Scientist: The target is a B30.2/SPRY domain-containing protein from ray-finned fish.

Target sequence: NMSVLMCFPATAERENRKKAELQSVQQFAVDVTLDTDTAHPALILSDDGEQVRCSDVRKKLPDSPKRFNSCVNVLGKQSFSSGRFYFEVQVKGKTAWTVGVAKKSIDRKGNITLSPEDGFWTVWLRNGDEYMANDHHPVRLFLNQHPRKVGVFVDYEEGLVSFYDVEAADHLYNLHLAVVTLQKH

Starting minibinder: ELKVFLQVIDKNSPKLILQGILDKIFKEDTEENKKIKEKIIKDFEKFRKENPELFKDYTADTAPLKVKR

Computed backbone of the complex, before any changes:
Amino acid sequence: NMSVLMCFPATAERENRKKAELQSVQQFAVDVTLDTDTAHPALILSDDGEQVRCSDVRKKLPDSPKRFNSCVNVLGKQSFSSGRFYFEVQVKGKTAWTVGVAKKSIDRKGNITLSPEDGFWTVWLRNGDEYMANDHHPVRLFLNQHPRKVGVFVDYEEGLVSFYDVEAADHLYNLHLAVVTLQKH
Amino acid sequence: ELKVFLQVIDKNSPKLILQGILDKIFKEDTEENKKIKEKIIKDFEKFRKENPELFKDYTADTAPLKVKR
Repeated sequence: NMSVLMCFPATAERENRKKAELQSVQQFAVDVTLDTDTAHPALILSDDGEQVRCSDVRKKLPDSPKRFNSCVNVLGKQSFSSGRFYFEVQVKGKTAWTVGVAKKSIDRKGNITLSPEDGFWTVWLRNGDEYMANDHHPVRLFLNQHPRKVGVFVDYEEGLVSFYDVEAADHLYNLHLAVVTLQKH
Repeated sequence: ELKVFLQVIDKNSPKLILQGILDKIFKEDTEENKKIKEKIIKDFEKFRKENPELFKDYTADTAPLKVKR
């Protein structure tokens, strides 16, 4: 077991390459705080705006165009319109969740269909083990392990939203923000 | 323009979704409407307790989501 001279360069190279890719996108990290004005009335946000959990009580809040009122959703305060950005979400301890990005203009009232056509780019977990990406059609993801932290990277120039298992340095899925400019010939 | 989007799902979500639907149906905050909504929610929670397999997405899980830089 000790002093094994045999090296596993292909495996080590793959792990180094995965780690390097993750580190590359992490350099575009941005500060994210959750926006209490958009939060469904049952959500409790921490004082620093970085944590959210669901309460068993629906708060009596004034109706507002910004606030989700049916599905238990919340948006971040920051808006991004160009460039590249990255953030992470700790999902450990949960058996169901949805994580990603959405257009500022999305519908706040009603239907929870989370598709790119409706302005959502998301990965989600249901039933403790059903991982999906919400592409034009839902796509089942078969992961090597349960992620405890999900990384989300957006590259506007490439039109990509990329999802990562941060601790494993695994790339999970790519979604496309819009149809890449159609080339006319 | 894009924003971070989170959907928080746990054991309370089915009750909370139902409460939202009922608030849309019973818009006026009368004592009669309050009693009707409470009855419907109570009956629904009893149904959930008796049929846990139908609500397994929503069991026991109250951990928060945490956004990080």

Colleague: Every structure and outcome here is a computed prediction, not a laboratory measurement.

Scientist: How does F5M+L6K+K66Y change affinity for the target?

Colleague: It sharply lowers predicted affinity, so the parent stays. The mutant has no reliable pose to inspect. In the parent, binder Phe5 sits against target Leu75, Val101 and Phe120, and Leu6 against Leu34, Val74 and Val99. Burying lysine among such greasy residues is a plausible cause, though any of the edits could contribute.

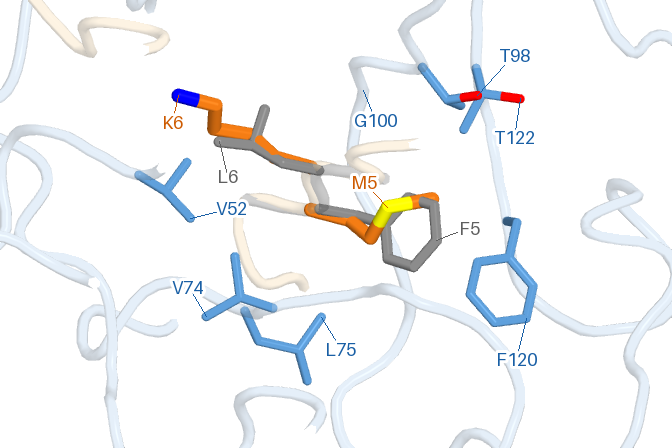
F5M and L6K near target Val74, Leu75 and Phe120, with old side chains gray, new ones orange and target residues blue. The close-ups each come from a single predicted structure, whose polar contacts are dashed; some don't hold up in repeat predictions, and the text doesn't count them.

Scientist: Does L2F+F5Q+Q19R leave the target bound more firmly than the parent does?

Colleague: No, less firmly in the prediction, and again the pose is uncertain. Glutamine may suit binder Phe5's hydrophobic site poorly, and Arg19 could repel target Arg58, but these are inferences.

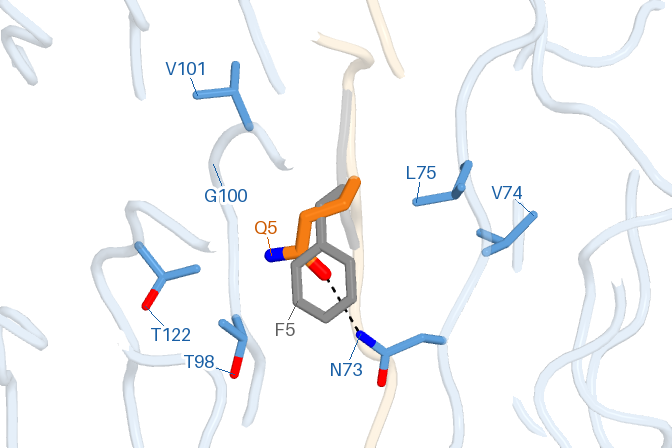
F5Q near target Leu75, Val101 and Thr122.

Scientist: What happens to binding when the binder carries K24Q+L65M?

Colleague: Predicted binding improves, and this becomes the parent. Binder Lys24 only grazed the target, whereas Gln24 rests on target Lys109 and hydrogen-bonds to the Gly110 backbone. Removing a positive charge near that lysine may help. On the binder's second strand, Met65 keeps leucine's contacts with target Val89, Lys94 and Trp97 but loses Val91. Neither edit can claim the gain alone.

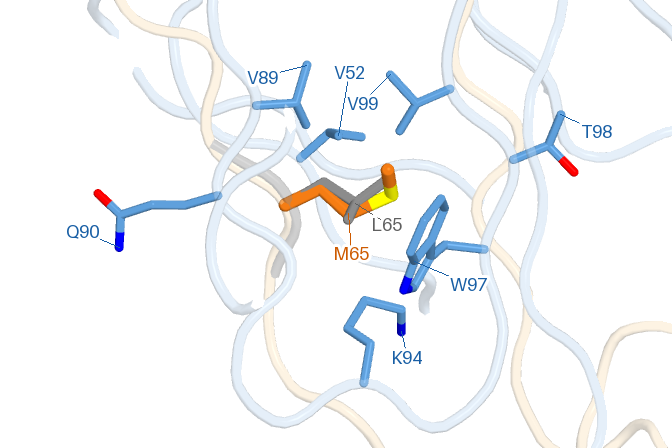
L65M near target Val89, Lys94 and Trp97.

Scientist: Could N12G+Q24N give the binder a tighter hold?

Colleague: No, the modelled hold is looser. Both edits shorten side chains in the binder's helix. Gly12 loses target Asp56, and Asn24 apparently cannot reach Lys109 or Gly110. Glycine may also destabilize the helix.

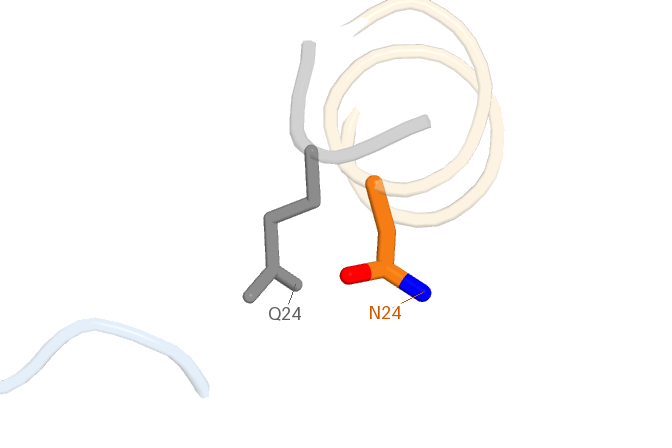
Q24N, with the old binder laid onto the new pose and no target residue close enough to draw.

Scientist: Is binding impaired by D10S+V67T?

Colleague: No, it is predicted to be enhanced, and both edits carry forward. Binder Ser10 touches target Cys54 just as aspartate did. Thr67 keeps valine's packing against target Val32 and Leu34, while its hydroxyl adds hydrogen bonds to the Val32 and Glu50 backbones. Those bonds might help, but the serine's share is unknown.

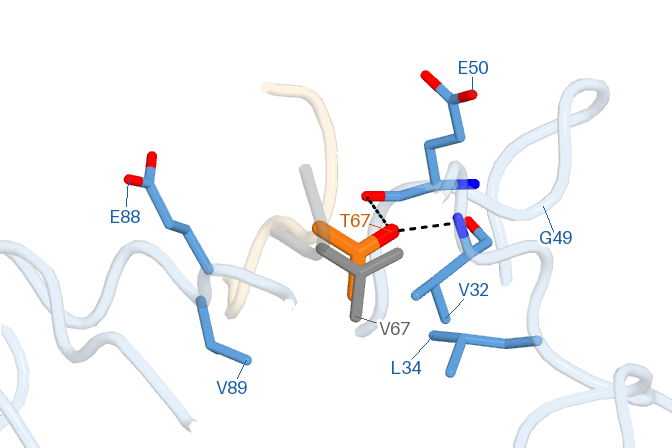
V67T near target Val32, Leu34 and Glu50.

Scientist: How does Q19Y+T67V change affinity?

Colleague: Predicted affinity falls steeply, and the parent stands. Binder Val67 gives up the hydroxyl's bonds. Tyr19 still leans on target Arg58, but binder Leu16 loses target His40 and Val72, and Ile17 loses its backbone bond to target Ser70. The bulky ring may be displacing the helix.

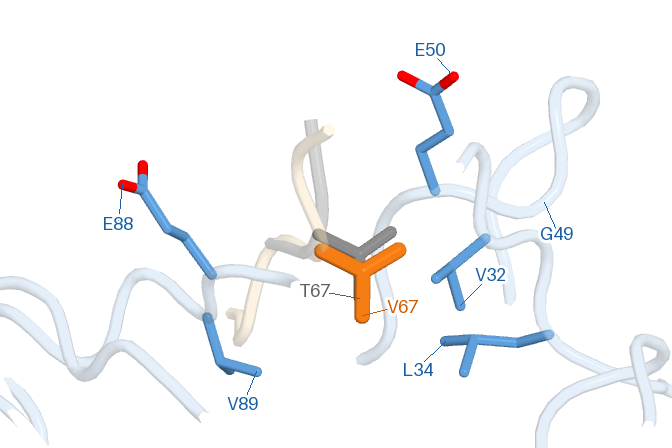
T67V near target Val32, Leu34 and Glu50.

Scientist: I'm curious whether L6H+K66R binds more firmly than the parent.

Colleague: No, it is expected to bind less firmly. Binder Arg66 gains salt bridges to target Asp48 and Glu50, but His6 loses leucine's contact with Val99, and Thr67 comes away from target Leu34. A polar ring in a hydrophobic site may cost more than the salt bridges return.

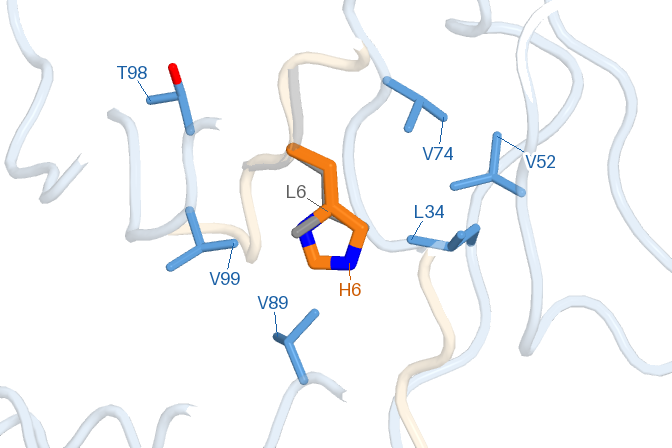
L6H near target Leu34, Val89 and Val99.

Scientist: What happens to binding with L2Y+D61M?

Colleague: Predicted binding deteriorates. Binder Tyr2 keeps most of leucine's neighbors, including target Trp121 and Tyr156, though it loses Val101 and a backbone bond to Tyr156. Met61 forfeits aspartate's salt bridge to target Lys94 and hydrogen bonds to Thr95, which seems the likelier cost.

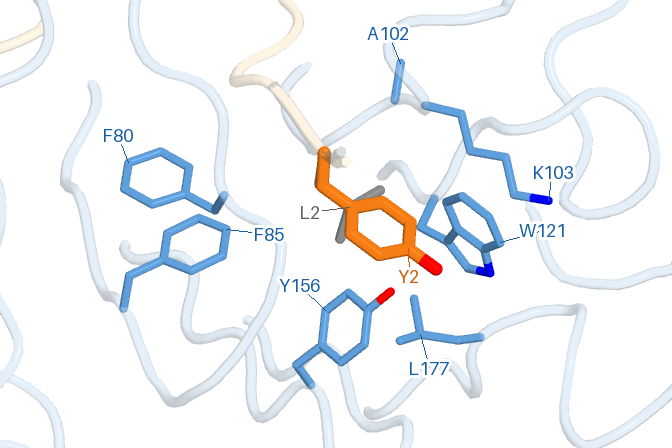
L2Y near target Trp121, Tyr156 and Leu177.

Scientist: Could K3E+N12G tighten the hold?

Colleague: No, the computed hold is far looser. Binder Lys3 lies along target Leu75 and hydrogen-bonds to the Gly76 and Lys77 backbones. Glutamate loses all of that, presumably because it cannot donate to backbone carbonyls. Gly12 also drops the hydrogen bond to target Asp56.

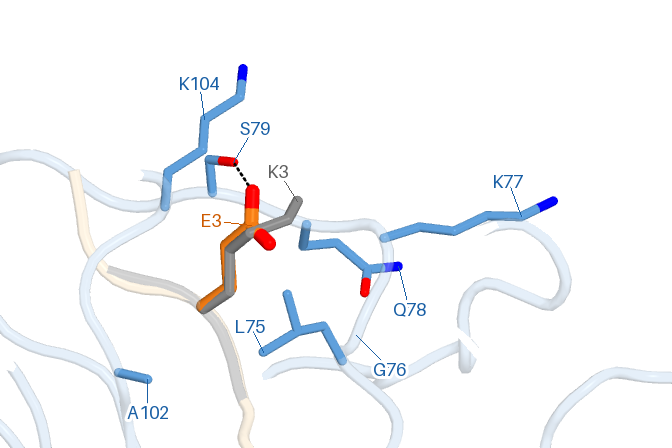
K3E near target Leu75, Gly76 and Lys77.

Scientist: Is binding impaired by L2T+L16E?

Colleague: Yes, severely, according to the prediction. Binder Thr2 hydrogen-bonds to target Tyr156 but no longer reaches Trp121 or Leu177. Glu16 abandons leucine's whole patch of target His40, Ala42, Arg58 and Val72, and binder Asp23 loses its salt bridge to Arg58. That patch seems to need nonpolar bulk, even with an arginine beside it.

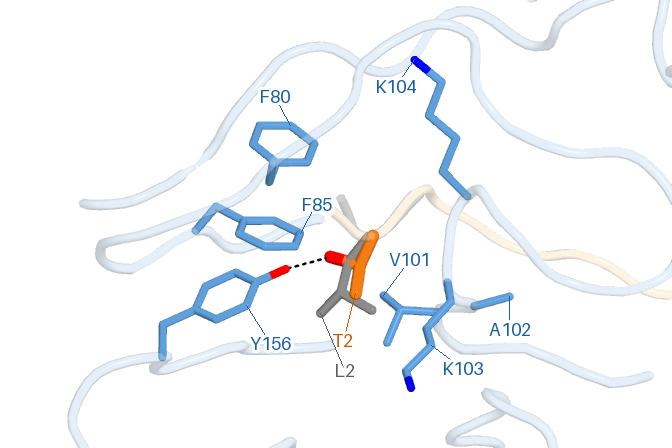
L2T near target Phe80, Ala102 and Tyr156.

Scientist: How does E1I+L2Q change affinity?

Colleague: It leaves predicted affinity about unchanged, so the parent is kept. Binder Ile1 retains the backbone pairing with target Lys104 and adds packing there. Gln2 keeps target Trp121 and Tyr156 while losing Val101, Lys103 and Leu177. This end of the strand may rely largely on its backbone.

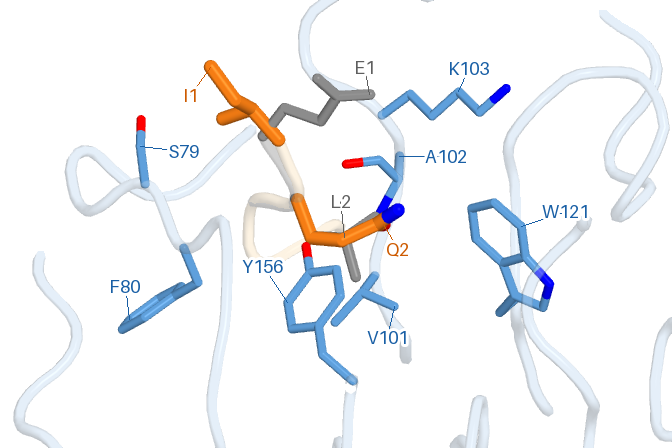
E1I and L2Q near target Phe80, Trp121 and Tyr156.

Scientist: Would L2W+K66H leave the target bound more firmly?

Colleague: No, about as firmly in the prediction, and neither edit is adopted. Binder Trp2 trades target Val101 for Ala102 and Val154, and His66 adds a hydrogen bond to Gln51. Both positions appear tolerant, but the extra contacts bring no evident gain.

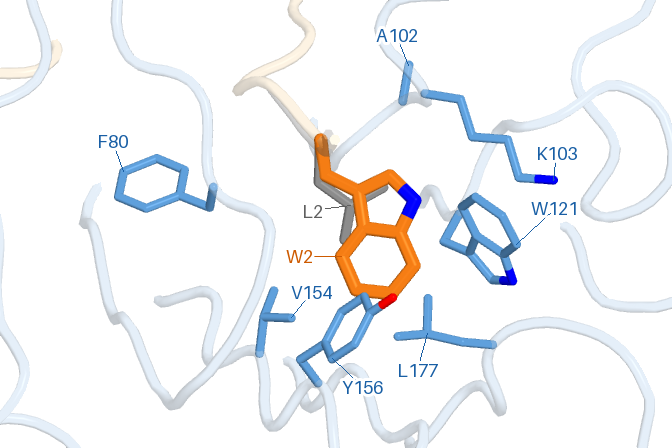
L2W near target Trp121, Val154 and Tyr156.

Scientist: What happens to binding with Q19Y+K68H?

Colleague: Predicted binding deteriorates greatly. Binder His68 moves from lysine's contact with target Glu50 to Glu88 and Lys149. As in the earlier Tyr19 mutant, the binder's helix loses target His40, Val72 and Ser70. The repetition points toward the tyrosine without isolating it.

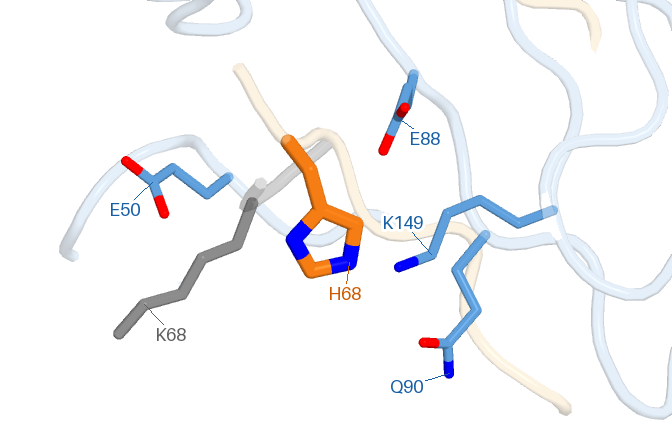
K68H near target Glu50, Glu88 and Lys149.

Scientist: Could K3A+Q7M give a tighter hold?

Colleague: No, a much looser one is predicted. Binder Ala3 keeps only its backbone pairing with target Ala102. Met7 gains packing against target Cys71 and Leu114 but surrenders glutamine's side-chain hydrogen bonds to Asn73, Thr98 and Arg126. Added nonpolar contact apparently cannot replace these polar links.

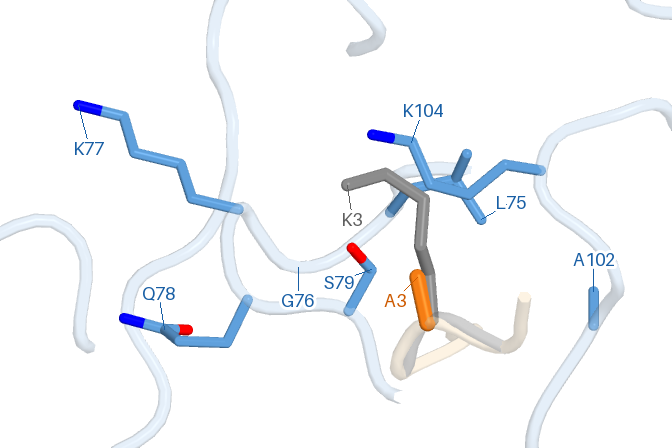
K3A near target Leu75, Ser79 and Ala102.

Scientist: Is binding impaired by N12R+R69Y?

Colleague: Yes, the predicted impairment is large. Binder Arg12 makes no lasting contact, although asparagine's partner, target Asp56, has the opposite charge. Tyr69 swaps arginine's salt bridge with target Asp31 for packing on Glu88. Both losses may matter.

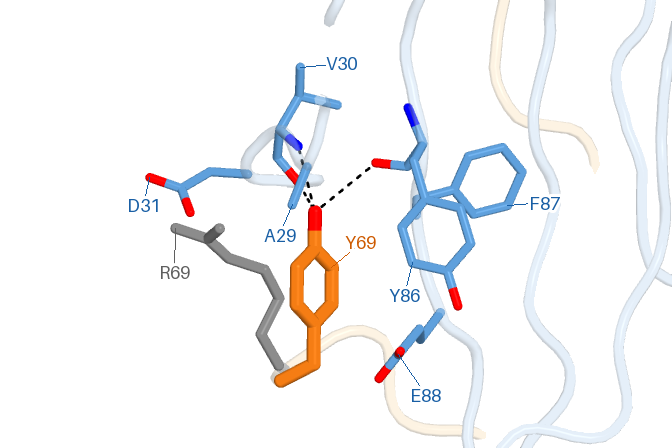
R69Y near target Ala29, Asp31 and Glu88.

Scientist: How does Q7E+L16F+T67V change affinity?

Colleague: It raises predicted affinity, making this the parent. Binder Glu7 loses the hydrogen bond to target Asn73 but keeps Thr98 and forms a salt bridge with Arg126. Phe16 retains leucine's patch and extends to target Cys54, Asp56 and Val57. Either could drive the gain. Val67 again lacks the hydroxyl's bonds, so they appear dispensable, which adds to the suspicion of Tyr19.

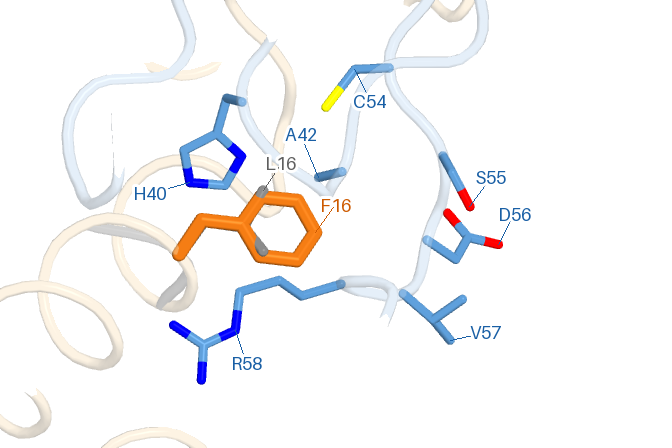
L16F near target His40, Ala42, Cys54 and Arg58.

Scientist: Does E7D+V8S bind more firmly than that parent?

Colleague: No, it is predicted to bind far less firmly. Binder Asp7 keeps the negative charge but seems too short for the salt bridge to target Arg126 or the side-chain bond to Thr98. Ser8 loses valine's packing against target Leu43 and Val52, along with its backbone pairing to Val72.

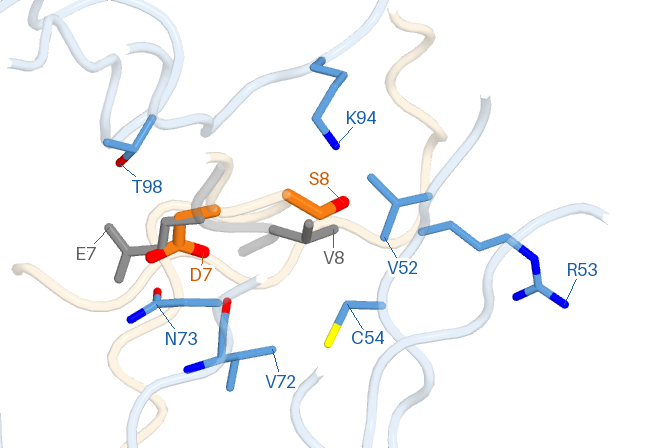
E7D and V8S near target Val52, Val72 and Thr98.

Scientist: Which design is best overall?

Colleague: The one carrying Q7E+D10S+L16F+K24Q+L65M, with Val67 restored. Its modelled interface is confident, and it is predicted to bind far better than the start.

Final sequence: ELKVFLEVISKNSPKFILQGILDQIFKEDTEENKKIKEKIIKDFEKFRKENPELFKDYTADTAPMKVKR

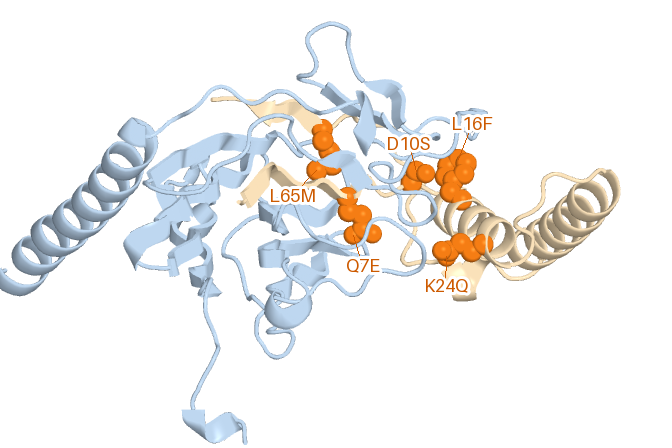
The final complex, with the target pale blue, the binder pale orange and side chains that differ from the start as orange spheres.

Scientist: What does this target want from a binder?

Colleague: The predictions favor two binder strands paired with the target's backbone and a helix seated alongside, though grouped edits make each preference an inference. The first strand does best with hydrophobic Phe5, Leu6 and Val8, Lys3 donating to target backbone carbonyls, and a side chain at position 7 long and polar enough to bond with target Arg126.

In the helix, they favor a large nonpolar residue at 16, with Asn12 by target Asp56 and Gln19 and Asp23 by target Arg58. Gln24 and Met65 arrived together with a gain, although Gln24 has no steady contact in the final model. Binder Asp61 and Arg69 are worth keeping for their salt bridges to target Lys94 and Asp31. Binder positions 1, 2 and 66 allow some variety, and 67 accepts valine or threonine.

The predictions discourage polar or charged replacements at binder positions 5, 6, 8 and 16, tyrosine at 19, and shortening the side chains at 3, 7 and 12.